# Designing a nanobody against a DUF732 domain-containing protein

Our target is a DUF732 domain-containing protein from Streptosporangiales.

Target sequence: MLGATACGSEGGTSASSARPSKSSSAQAPKREAPIETGIPPSPGARARAAYLAALQAIDPEIVHGKPDKAIDRGRNQCTSVKSRPGDRAYLLKTTNIRFTAPGHSQGFGAAKAQRILKAVRAYICPTY

Starting nanobody, numbered sequentially along the chain: QVQLQESGGGLEQPGGSLRLSCATSGVISSILLVGWYRQAPGKQRELVATFEVKGNTNYADFVEGRFTISRDNAKNTVYLQMNGLRPEDTAVYYCHAATDSGGSYEPQHYWGQGTQVTVSS

Folding the sequences together gives this model.
């Protein structure tokens, strides 16, 4: 199946202009974004700190000692913000399915999801 | 309105592999996310992995790169490929779906009956 396609090195992407995309040498360093629509880069240090502080103020269990995961959940939520920026019900539901923690397998509820979403929009993808 | 049927569990040796399947049926267009949880005797049910309909995946820390979740859209089936099995992976594995049903601000949640995975030490 995976016919050793010597893939990886081709993709017709920017083939026309060698953008400084793929950084590294070793092959495929780990493509962070599984889908290529709407996942923003990690926030800078100030926005990161403000985001984490906002989540702690909502409920300490949201971060539950895993700040990098909380950032990733916010970056993933930004894809929904990009695709349906005005669909509040959809955005709250997707916030609840993305932001989970031990003891909160079904999310934190609509009220906290609204506050989480506000923090995501303010600090992770403010330009969306 | 969504039904979930798990399969693929069984007995395996440490370091072995299993592939769990979760077939989804019913109002599948409402599904936002399908995932796997597990529950060992005497412990709380815990998240293992999620697959969002838009393609995003997420894994619990204890997975440590050993498991991979994927979806076959043609068969409406989500898989959990489990490699490098350890005795502590012994649990009942449940398929879970979260749906966008109606005008509620909260998703509805559905669970399968579970499939047993046992890794003998």
């Amino acid at each position: 199946m995976l016919g050793a396609t010597a893939c990886g090195s081709e993709g017709g992407t920017s083939a026309s202009s060698a953008r400084p995309s793929k950084s590294s040498s070793a092959q495929a360093p780990k493509r962070e974004a599984p889908i290529e629509t709407g996942i923003p880069p990690s926030p800078g240090a100030r926005a990161r700190a403000a985001y984490l502080a906002a989540l702690q103020a909502i409920d300490p269990e949201i971060v539950h000692g895993k700040p990098d995961k909380a950032i990733d959940r916010g970056r993933n939520q930004c894809t929904s913000v990009k695709s349906r920026p005005g669909d509040r019900a959809y955005l709250l539901k997707t916030t609840n399915i993305r932001f989970t923690a031990p003891g909160h397998s079904q999310g934190f509820g609509a009220a906290k999801a609204q506050r989480i979403l506000k923090a995501v929009r303010a600090y992770i993808c403010p330009t969306y | 309105q969504v039904q979930l049927q798990e399969s693929g569990g069984g007995l395996e040796q440490p370091g072995g592999s299993l592939r769990l399947s979760c077939a989804t049926s019913g109002v599948i267009s409402s599904i936002l996310l399908v995932g796997w949880y597990r529950q060992a005797p005497g412990k709380q049910r815990e998240l293992v992995a999620t697959f969002e309909v838009k393609g995003n995946t997420n894994y619990a820390d204890f997975v440590e790169g050993r498991f991979t979740i994927s979806r076959d859209n043609a068969k409406n089936t989500v898989y959990l490929q489990m490699n490098g099995l350890r005795p502590e992976d012994t649990a009942v594995y449940y398929c879970h779906a979260a749906t966008d049903s109606g005008g509620s601000y909260e998703p509805q949640h559905y669970w399968g009956q579970g499939t047993q995975v046992t890794v003998s030490s």

Every structure and outcome here is computed rather than measured, so the predicted effects on binding may be mistaken.

## Round 1: Ser104Asp and His109Asn

We begin in CDR3 with Ser104Asp and His109Asn, and predicted binding is much weaker. In the starting design, the backbone of Ser104 hydrogen-bonds to the target's Lys93, while His109 rests against the target's Gln106. The variant cannot be placed reliably, and we cannot separate the two effects. We keep the starting design as our parent sequence.

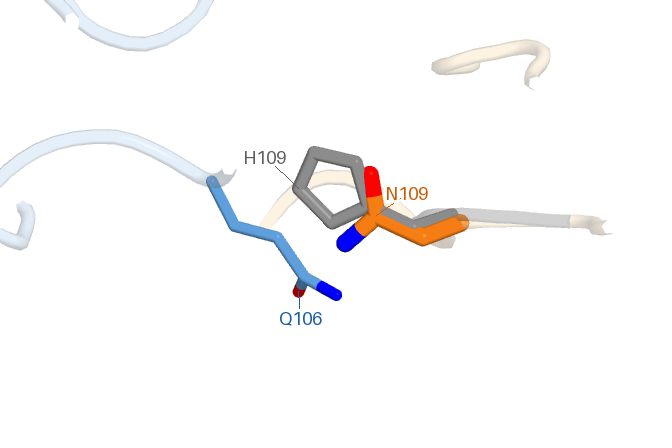
Overlay of His109Asn beside the target's Gln106, with the old side chain gray, the new one orange and target residues blue. Here and below, any dashes link polar atoms that lie close in one sampled model; the discussion ignores those that don't recur across predictions.

## Round 2: Asn56Gly

Asn56Gly, in CDR2, is expected to reduce affinity. The asparagine only grazes the target's Pro34, Ile39, Asn76, Thr79 and Arg98, yet without it the binding geometry becomes uncertain. Perhaps this spot needs a side chain to fill it, or glycine makes the loop too flexible. Asn56 stays.

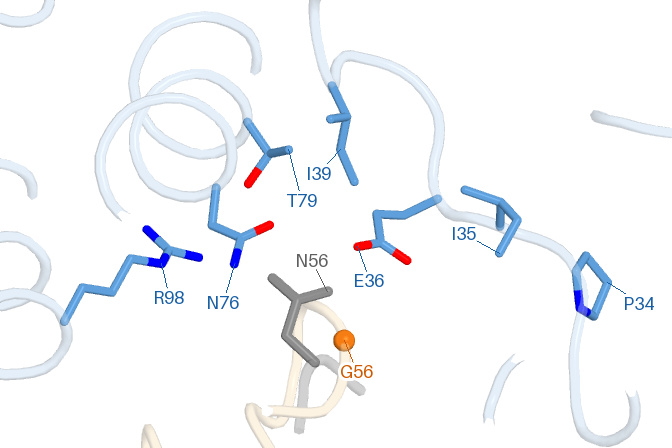
Asn56Gly near the target's Ile39, Asn76, Thr79 and Arg98.

## Round 3: Gly102Tyr

Gly102Tyr, in CDR3, is predicted to be harmless, though no improvement. The glycine backbone hydrogen-bonds to the target's Lys93, which the tyrosine merely brushes. Elsewhere, the binder's Ser101 picks up a backbone bond to that lysine, and its Glu106 bonds to the target's Asn96. Meanwhile, the binder's Lys54 and Asp100 lose a hydrogen bond to Tyr90 and packing against Lys93, respectively. These changes seem to cancel, and we keep glycine.

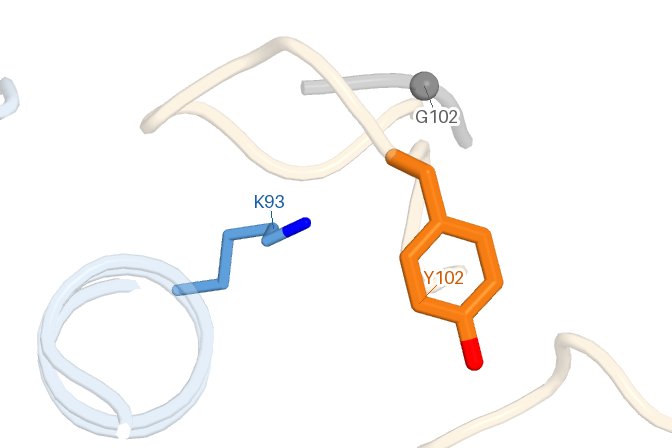
Gly102Tyr beside the target's Lys93.

## Round 4: Leu32Lys and Glu106Thr

Pairing Leu32Lys in CDR1 with Glu106Thr in CDR3 gives a far poorer predicted binder. Leu32 lies against the target's Ile97. Glu106 fits against the target's Gly109 and Ala110, hydrogen-bonding to the latter's backbone. No dependable pose emerges for the variant. A charge at a hydrophobic contact could be responsible, as could the shorter reach of threonine. We take neither forward.

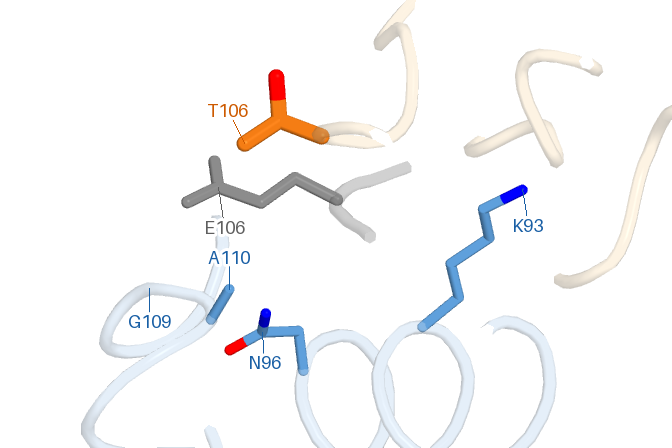
Overlay of Glu106Thr near the target's Asn96, Gly109 and Ala110.

## Round 5: Lys54Asp

Lys54Asp, a charge reversal in CDR2, is predicted to be helpful. The lysine hydrogen-bonds to the target's Ser83 and Tyr90. Aspartate instead hydrogen-bonds to the target's Thr79 and forms a salt bridge with its Arg98. Notice that this arginine already pairs with the binder's Glu52, so a second acid plausibly suits the neighborhood better than another positive charge. Asp54 joins the parent sequence.

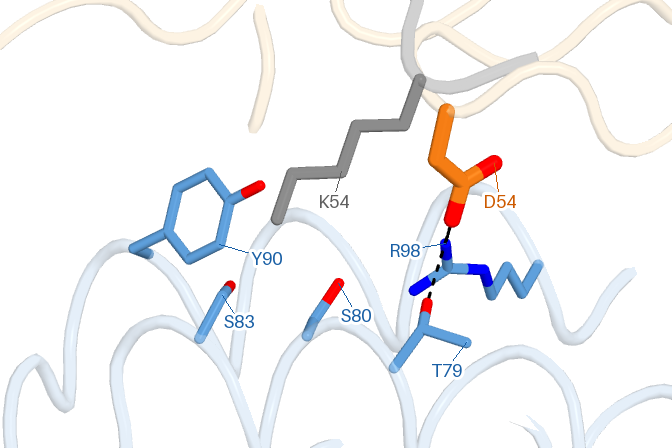
Lys54Asp among the target's Thr79, Ser83, Tyr90 and Arg98.

## Round 6: Glu106Asp

Glu106Asp is expected to reduce affinity sharply. Both acids hydrogen-bond to the target's Asn96 and to the backbone of its Ala110, but only glutamate also fits snugly against Gly109 and Ala110 there. Over in CDR2, the binder's Asn56 loses a hydrogen bond to the target's Asn76. The charge is identical, so the length of glutamate appears to matter. We retain it.

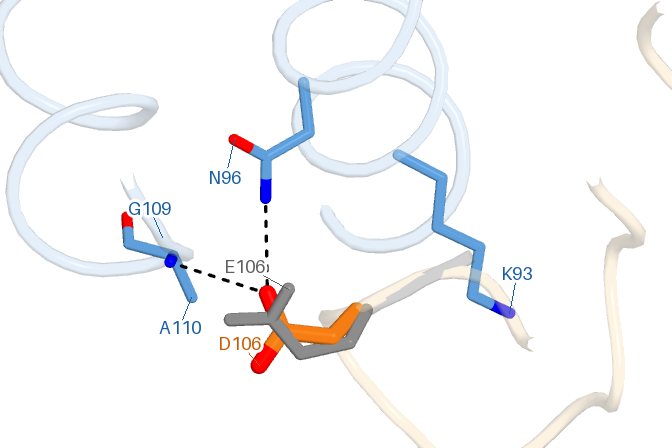
Glu106Asp beside the target's Asn96, Gly109 and Ala110.

## Round 7: Leu32Phe and Glu106Ser

With Leu32Phe and Glu106Ser together, predicted binding is far weaker. In the current parent sequence, Leu32 nestles against the target's helical Tyr90, Thr94 and Ile97, and Glu106 makes the contacts we just saw. The variant's placement is uncertain. Serine may be too short, echoing aspartate, although crowding by phenylalanine could also contribute. Both are dropped.

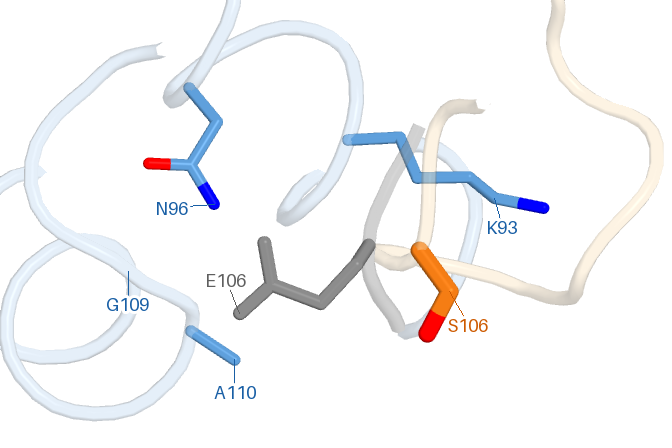
Overlay of Glu106Ser near the target's Asn96, Gly109 and Ala110.

## Round 8: Asn58His and Pro107Tyr

Asn58His in CDR2 and Pro107Tyr in CDR3 are jointly predicted to be very harmful. Asn58 hydrogen-bonds to the target's Asn76, and Pro107 sits on the helix face formed by the target's Lys93, Asn96 and Ile97. We get no trustworthy complex for the variant. Trading a compact, rigid proline for a large ring could disturb that fit, but the histidine may share the blame. The parent sequence stands.

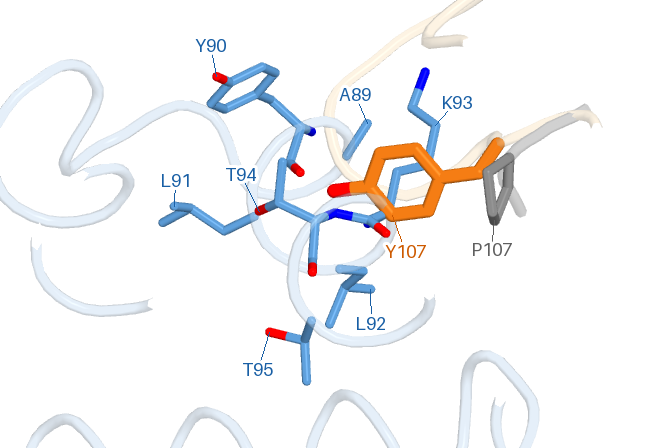
Overlay of Pro107Tyr by the target's Leu92, Lys93 and Thr94.

## Round 9: Tyr105Trp

Tyr105Trp, in CDR3, yields a much poorer predicted binder. The tyrosine hydrogen-bonds to the target's Arg88 and leans on that arginine, Ala89 and Leu92. With tryptophan, the model finds no convincing arrangement. The larger ring may not fit, and it lacks an oxygen to accept a hydrogen bond from arginine. We set it aside.

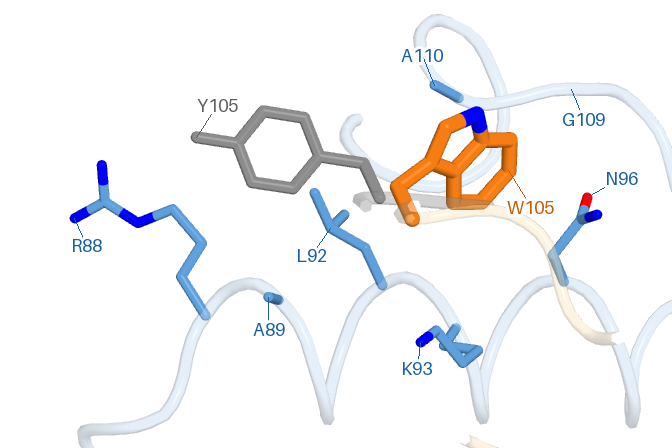
Tyr105Trp near the target's Arg88, Ala89 and Leu92.

## Round 10: Asn56Phe and Tyr105Asp

The combination of Asn56Phe and Tyr105Asp is expected to enhance affinity. Asn56 touches and hydrogen-bonds to the target's Asn76; phenylalanine gives up the bond but spreads across the target's Ile39, Asn76 and Thr79. Asp105 replaces the tyrosine's hydrogen bond to the target's Arg88 with a salt bridge, keeping contact with Leu92 while losing Ala89. Broader packing and charge pairing are both plausible benefits, and we cannot divide the credit. Both enter the parent sequence.

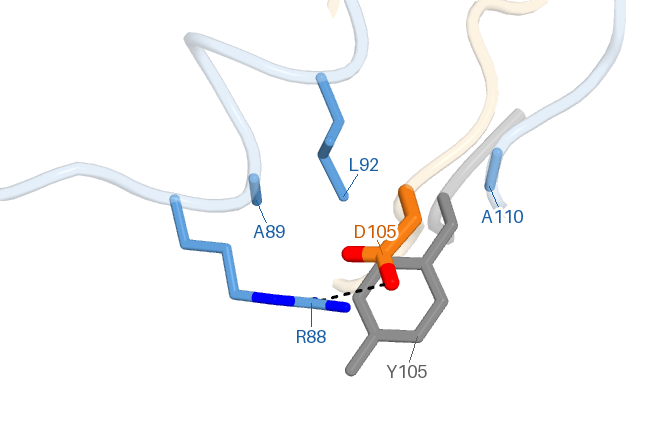
Overlay of Tyr105Asp beside the target's Arg88, Ala89 and Leu92.

## Round 11: Ser104Arg

Ser104Arg is predicted to be strongly harmful. The serine's backbone hydrogen-bonds to the target's Lys93, and the arginine variant has no reliable pose. You might suspect repulsion between positive charges, but aspartate here also fared badly in the predictions, albeit alongside another substitution. A need for a small, neutral residue would fit both observations. Serine remains.

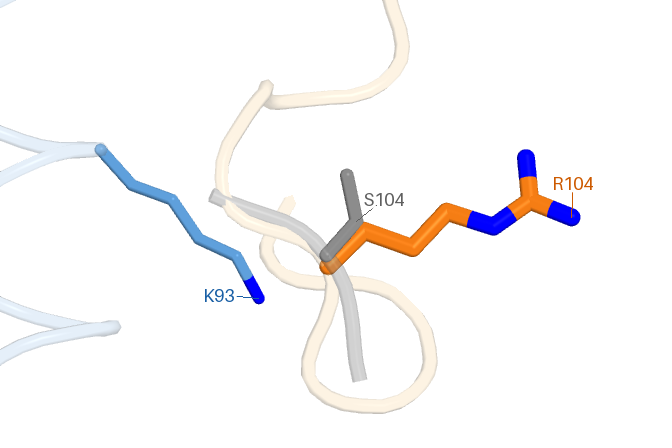
Ser104Arg beside the target's Lys93.

## Round 12: Tyr59Asp and Glu106Trp

Predicted binding is much weaker with Tyr59Asp in CDR2 and Glu106Trp. Position 59 keeps its backbone hydrogen bond to the target's Lys69. Trp106 lies against the target's Asn96, Gln106 and Gly109, but loses the glutamate's packing and hydrogen bond at Ala110. That points toward the tryptophan, without clearing the aspartate. We adopt neither.

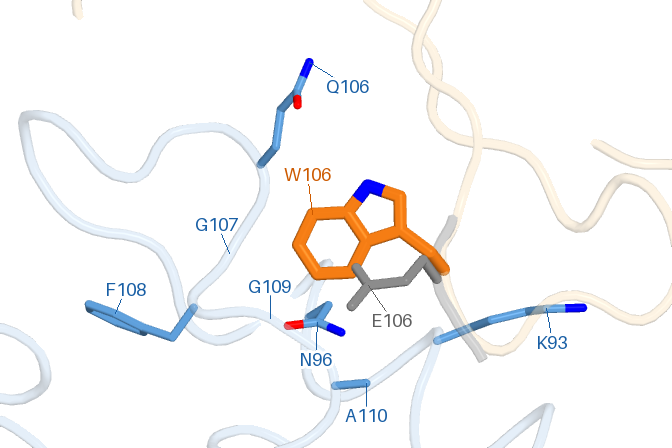
Glu106Trp among the target's Asn96, Gln106, Gly109 and Ala110.

## Round 13: Leu32Val and Ser101Gln

Leu32Val with Ser101Gln, in CDR3, is expected to reduce affinity greatly. Beforehand, Leu32 touches the target's Ile97 and the Ser101 backbone bonds to the target's Lys93. Afterward, the complex is too uncertain to read. Valine may fall short of the helix, but position 32 has never changed alone, so that is conjecture. We keep the parent sequence.

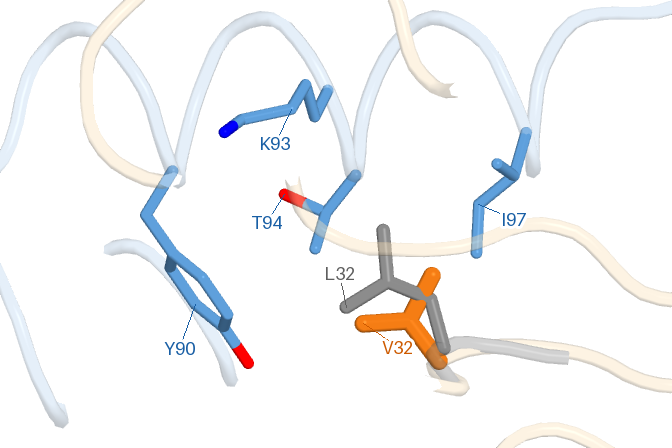
Overlay of Leu32Val near the target's Tyr90, Lys93, Thr94 and Ile97.

## Round 14: Glu52Asp and Thr57Lys

Two CDR2 substitutions, Glu52Asp and Thr57Lys, give a far better predicted binder. Asp52 preserves the salt bridge to the target's Arg98, though not the glutamate's packing against it. Neither residue at position 57 makes a lasting target contact.

Around them, the interface shifts. The binder's Leu32 moves from the target's Ile97 to Thr94, and its Asp54 regains the hydrogen bond to Thr79. Its Asn58 now bonds to the target's Lys69, while its Asp61 loses a salt bridge there. The shorter acid may let the nanobody settle differently, but these contacts do not fully explain so large a change. We carry both substitutions forward.

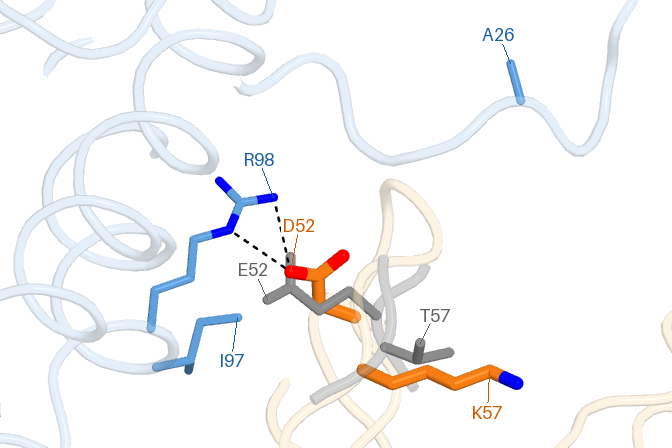
Glu52Asp and Thr57Lys, with the target's Ala26, Ile97 and Arg98.

## Round 15: Asp54Lys and Gly103Asp

Asp54Lys, together with Gly103Asp in CDR3, is predicted to be very harmful. Lysine bonds to the target's Ser83 again, giving up the hydrogen bond to Thr79 and the salt bridge to Arg98. Position 103 has no persistent target contact either way. Since round 5 isolated the opposite swap, the lysine is our likelier explanation. The parent sequence is unchanged.

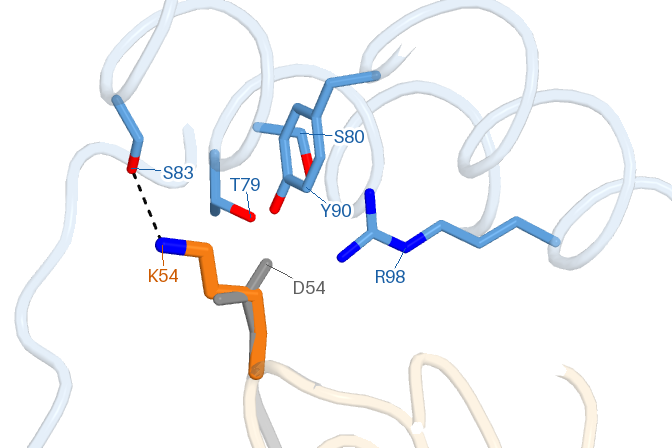
Asp54Lys among the target's Thr79, Ser83, Tyr90 and Arg98.

## Round 16: Asp52Trp and Phe56Lys

Asp52Trp plus Phe56Lys makes predicted binding far weaker. We remove an acid paired with the target's Arg98 and a ring covering its Ile39, Asn76 and Thr79, and no credible pose results. Either loss could matter, as could a new positive charge near that arginine. We discard the pair.

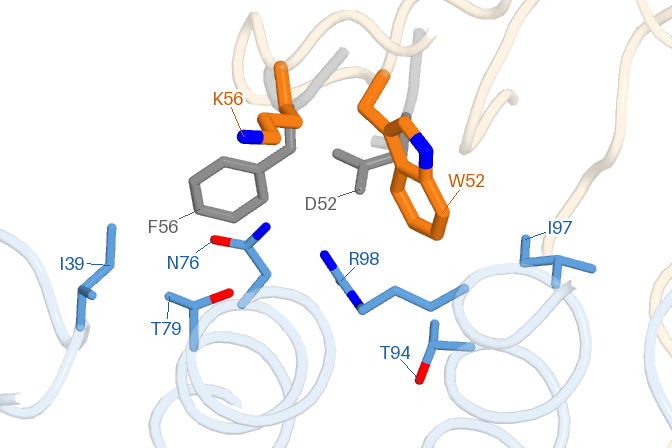
Phe56Lys and Asp52Trp near the target's Ile39, Asn76, Thr79 and Arg98.

## Round 17: Gly103Asn

Gly103Asn leaves predicted binding essentially unchanged. Neither residue holds a steady contact with the target, so this part of CDR3 probably has room for a modest side chain. With nothing gained, we keep glycine.

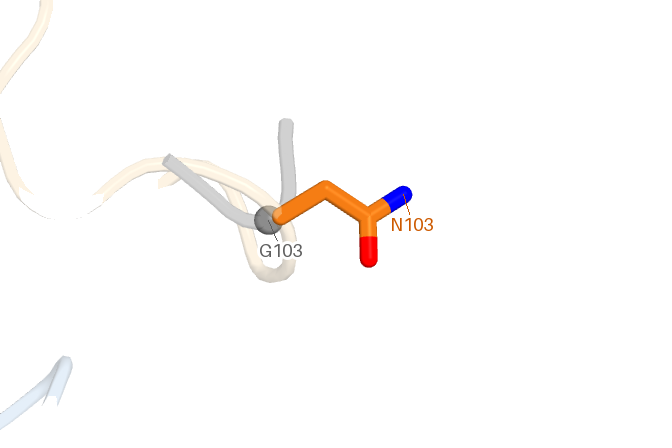
Gly103Asn, with no target residue close enough to be drawn.

## Round 18: Ser101Tyr

Ser101Tyr is predicted to be harmless, with no clear benefit. In this parent sequence the serine only skims the target's Lys93, whereas the tyrosine hydrogen-bonds to it through the backbone. The ring itself adds no evident contact, which may be why so little changes. We stay with serine.

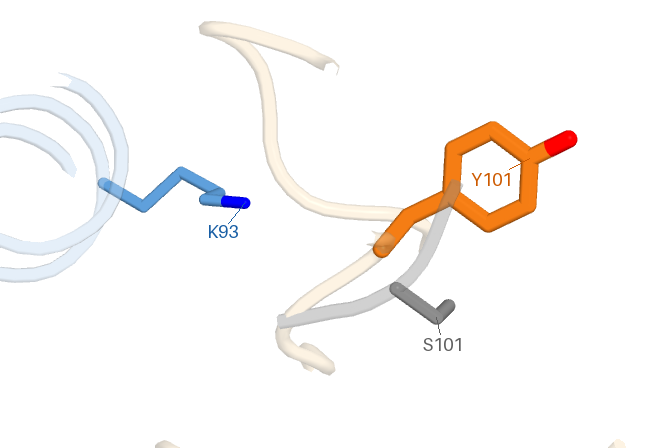
Ser101Tyr beside the target's Lys93.

## What this target wants from a binder

Our best design comes from round 14 and carries Glu52Asp, Lys54Asp, Asn56Phe, Thr57Lys and Tyr105Asp. It is a far better predicted binder than the starting nanobody, and its interface is modelled with confidence.

Final sequence: QVQLQESGGGLEQPGGSLRLSCATSGVISSILLVGWYRQAPGKQRELVATFDVDGFKNYADFVEGRFTISRDNAKNTVYLQMNGLRPEDTAVYYCHAATDSGGSDEPQHYWGQGTQVTVSS

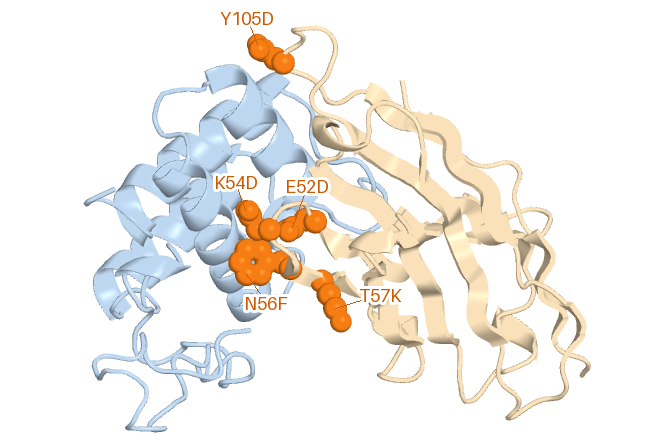
The whole final complex, with the target pale blue, the binder pale orange and side chains that differ from the start as orange spheres.

Above all, the predictions favor acids facing the target's basic residues. The binder's Asp52 and Asp54 share Arg98, while its Asp105 pairs with Arg88, its Asp100 with Lys93 and its Asp61 with Lys66. Of these, only Asp54 was introduced on its own.

They also favor close nonpolar contacts. The binder's Leu32, Leu33 and Pro107 cover the target helix around Lys93 and Ile97, and its Phe56 spans Ile39, Asn76 and Thr79. At the edges, the binder's Asn58 and Tyr59 backbone bond to the target's Lys69, its Tyr37 to the backbone of Ser105, and its His109 touches Gln106.

In CDR3, the predictions favor a small serine at 104 and a full-length glutamate at 106, reaching the target's Asn96, Gly109 and Ala110. Positions 101 to 103 accept some substitutions without predicted gain. The calculations argue against lysine at 54, glycine at 56, arginine at 104, tryptophan at 105 and even aspartate at 106. Replacing Leu32 or Pro107 looks risky too, though that evidence comes only from paired substitutions.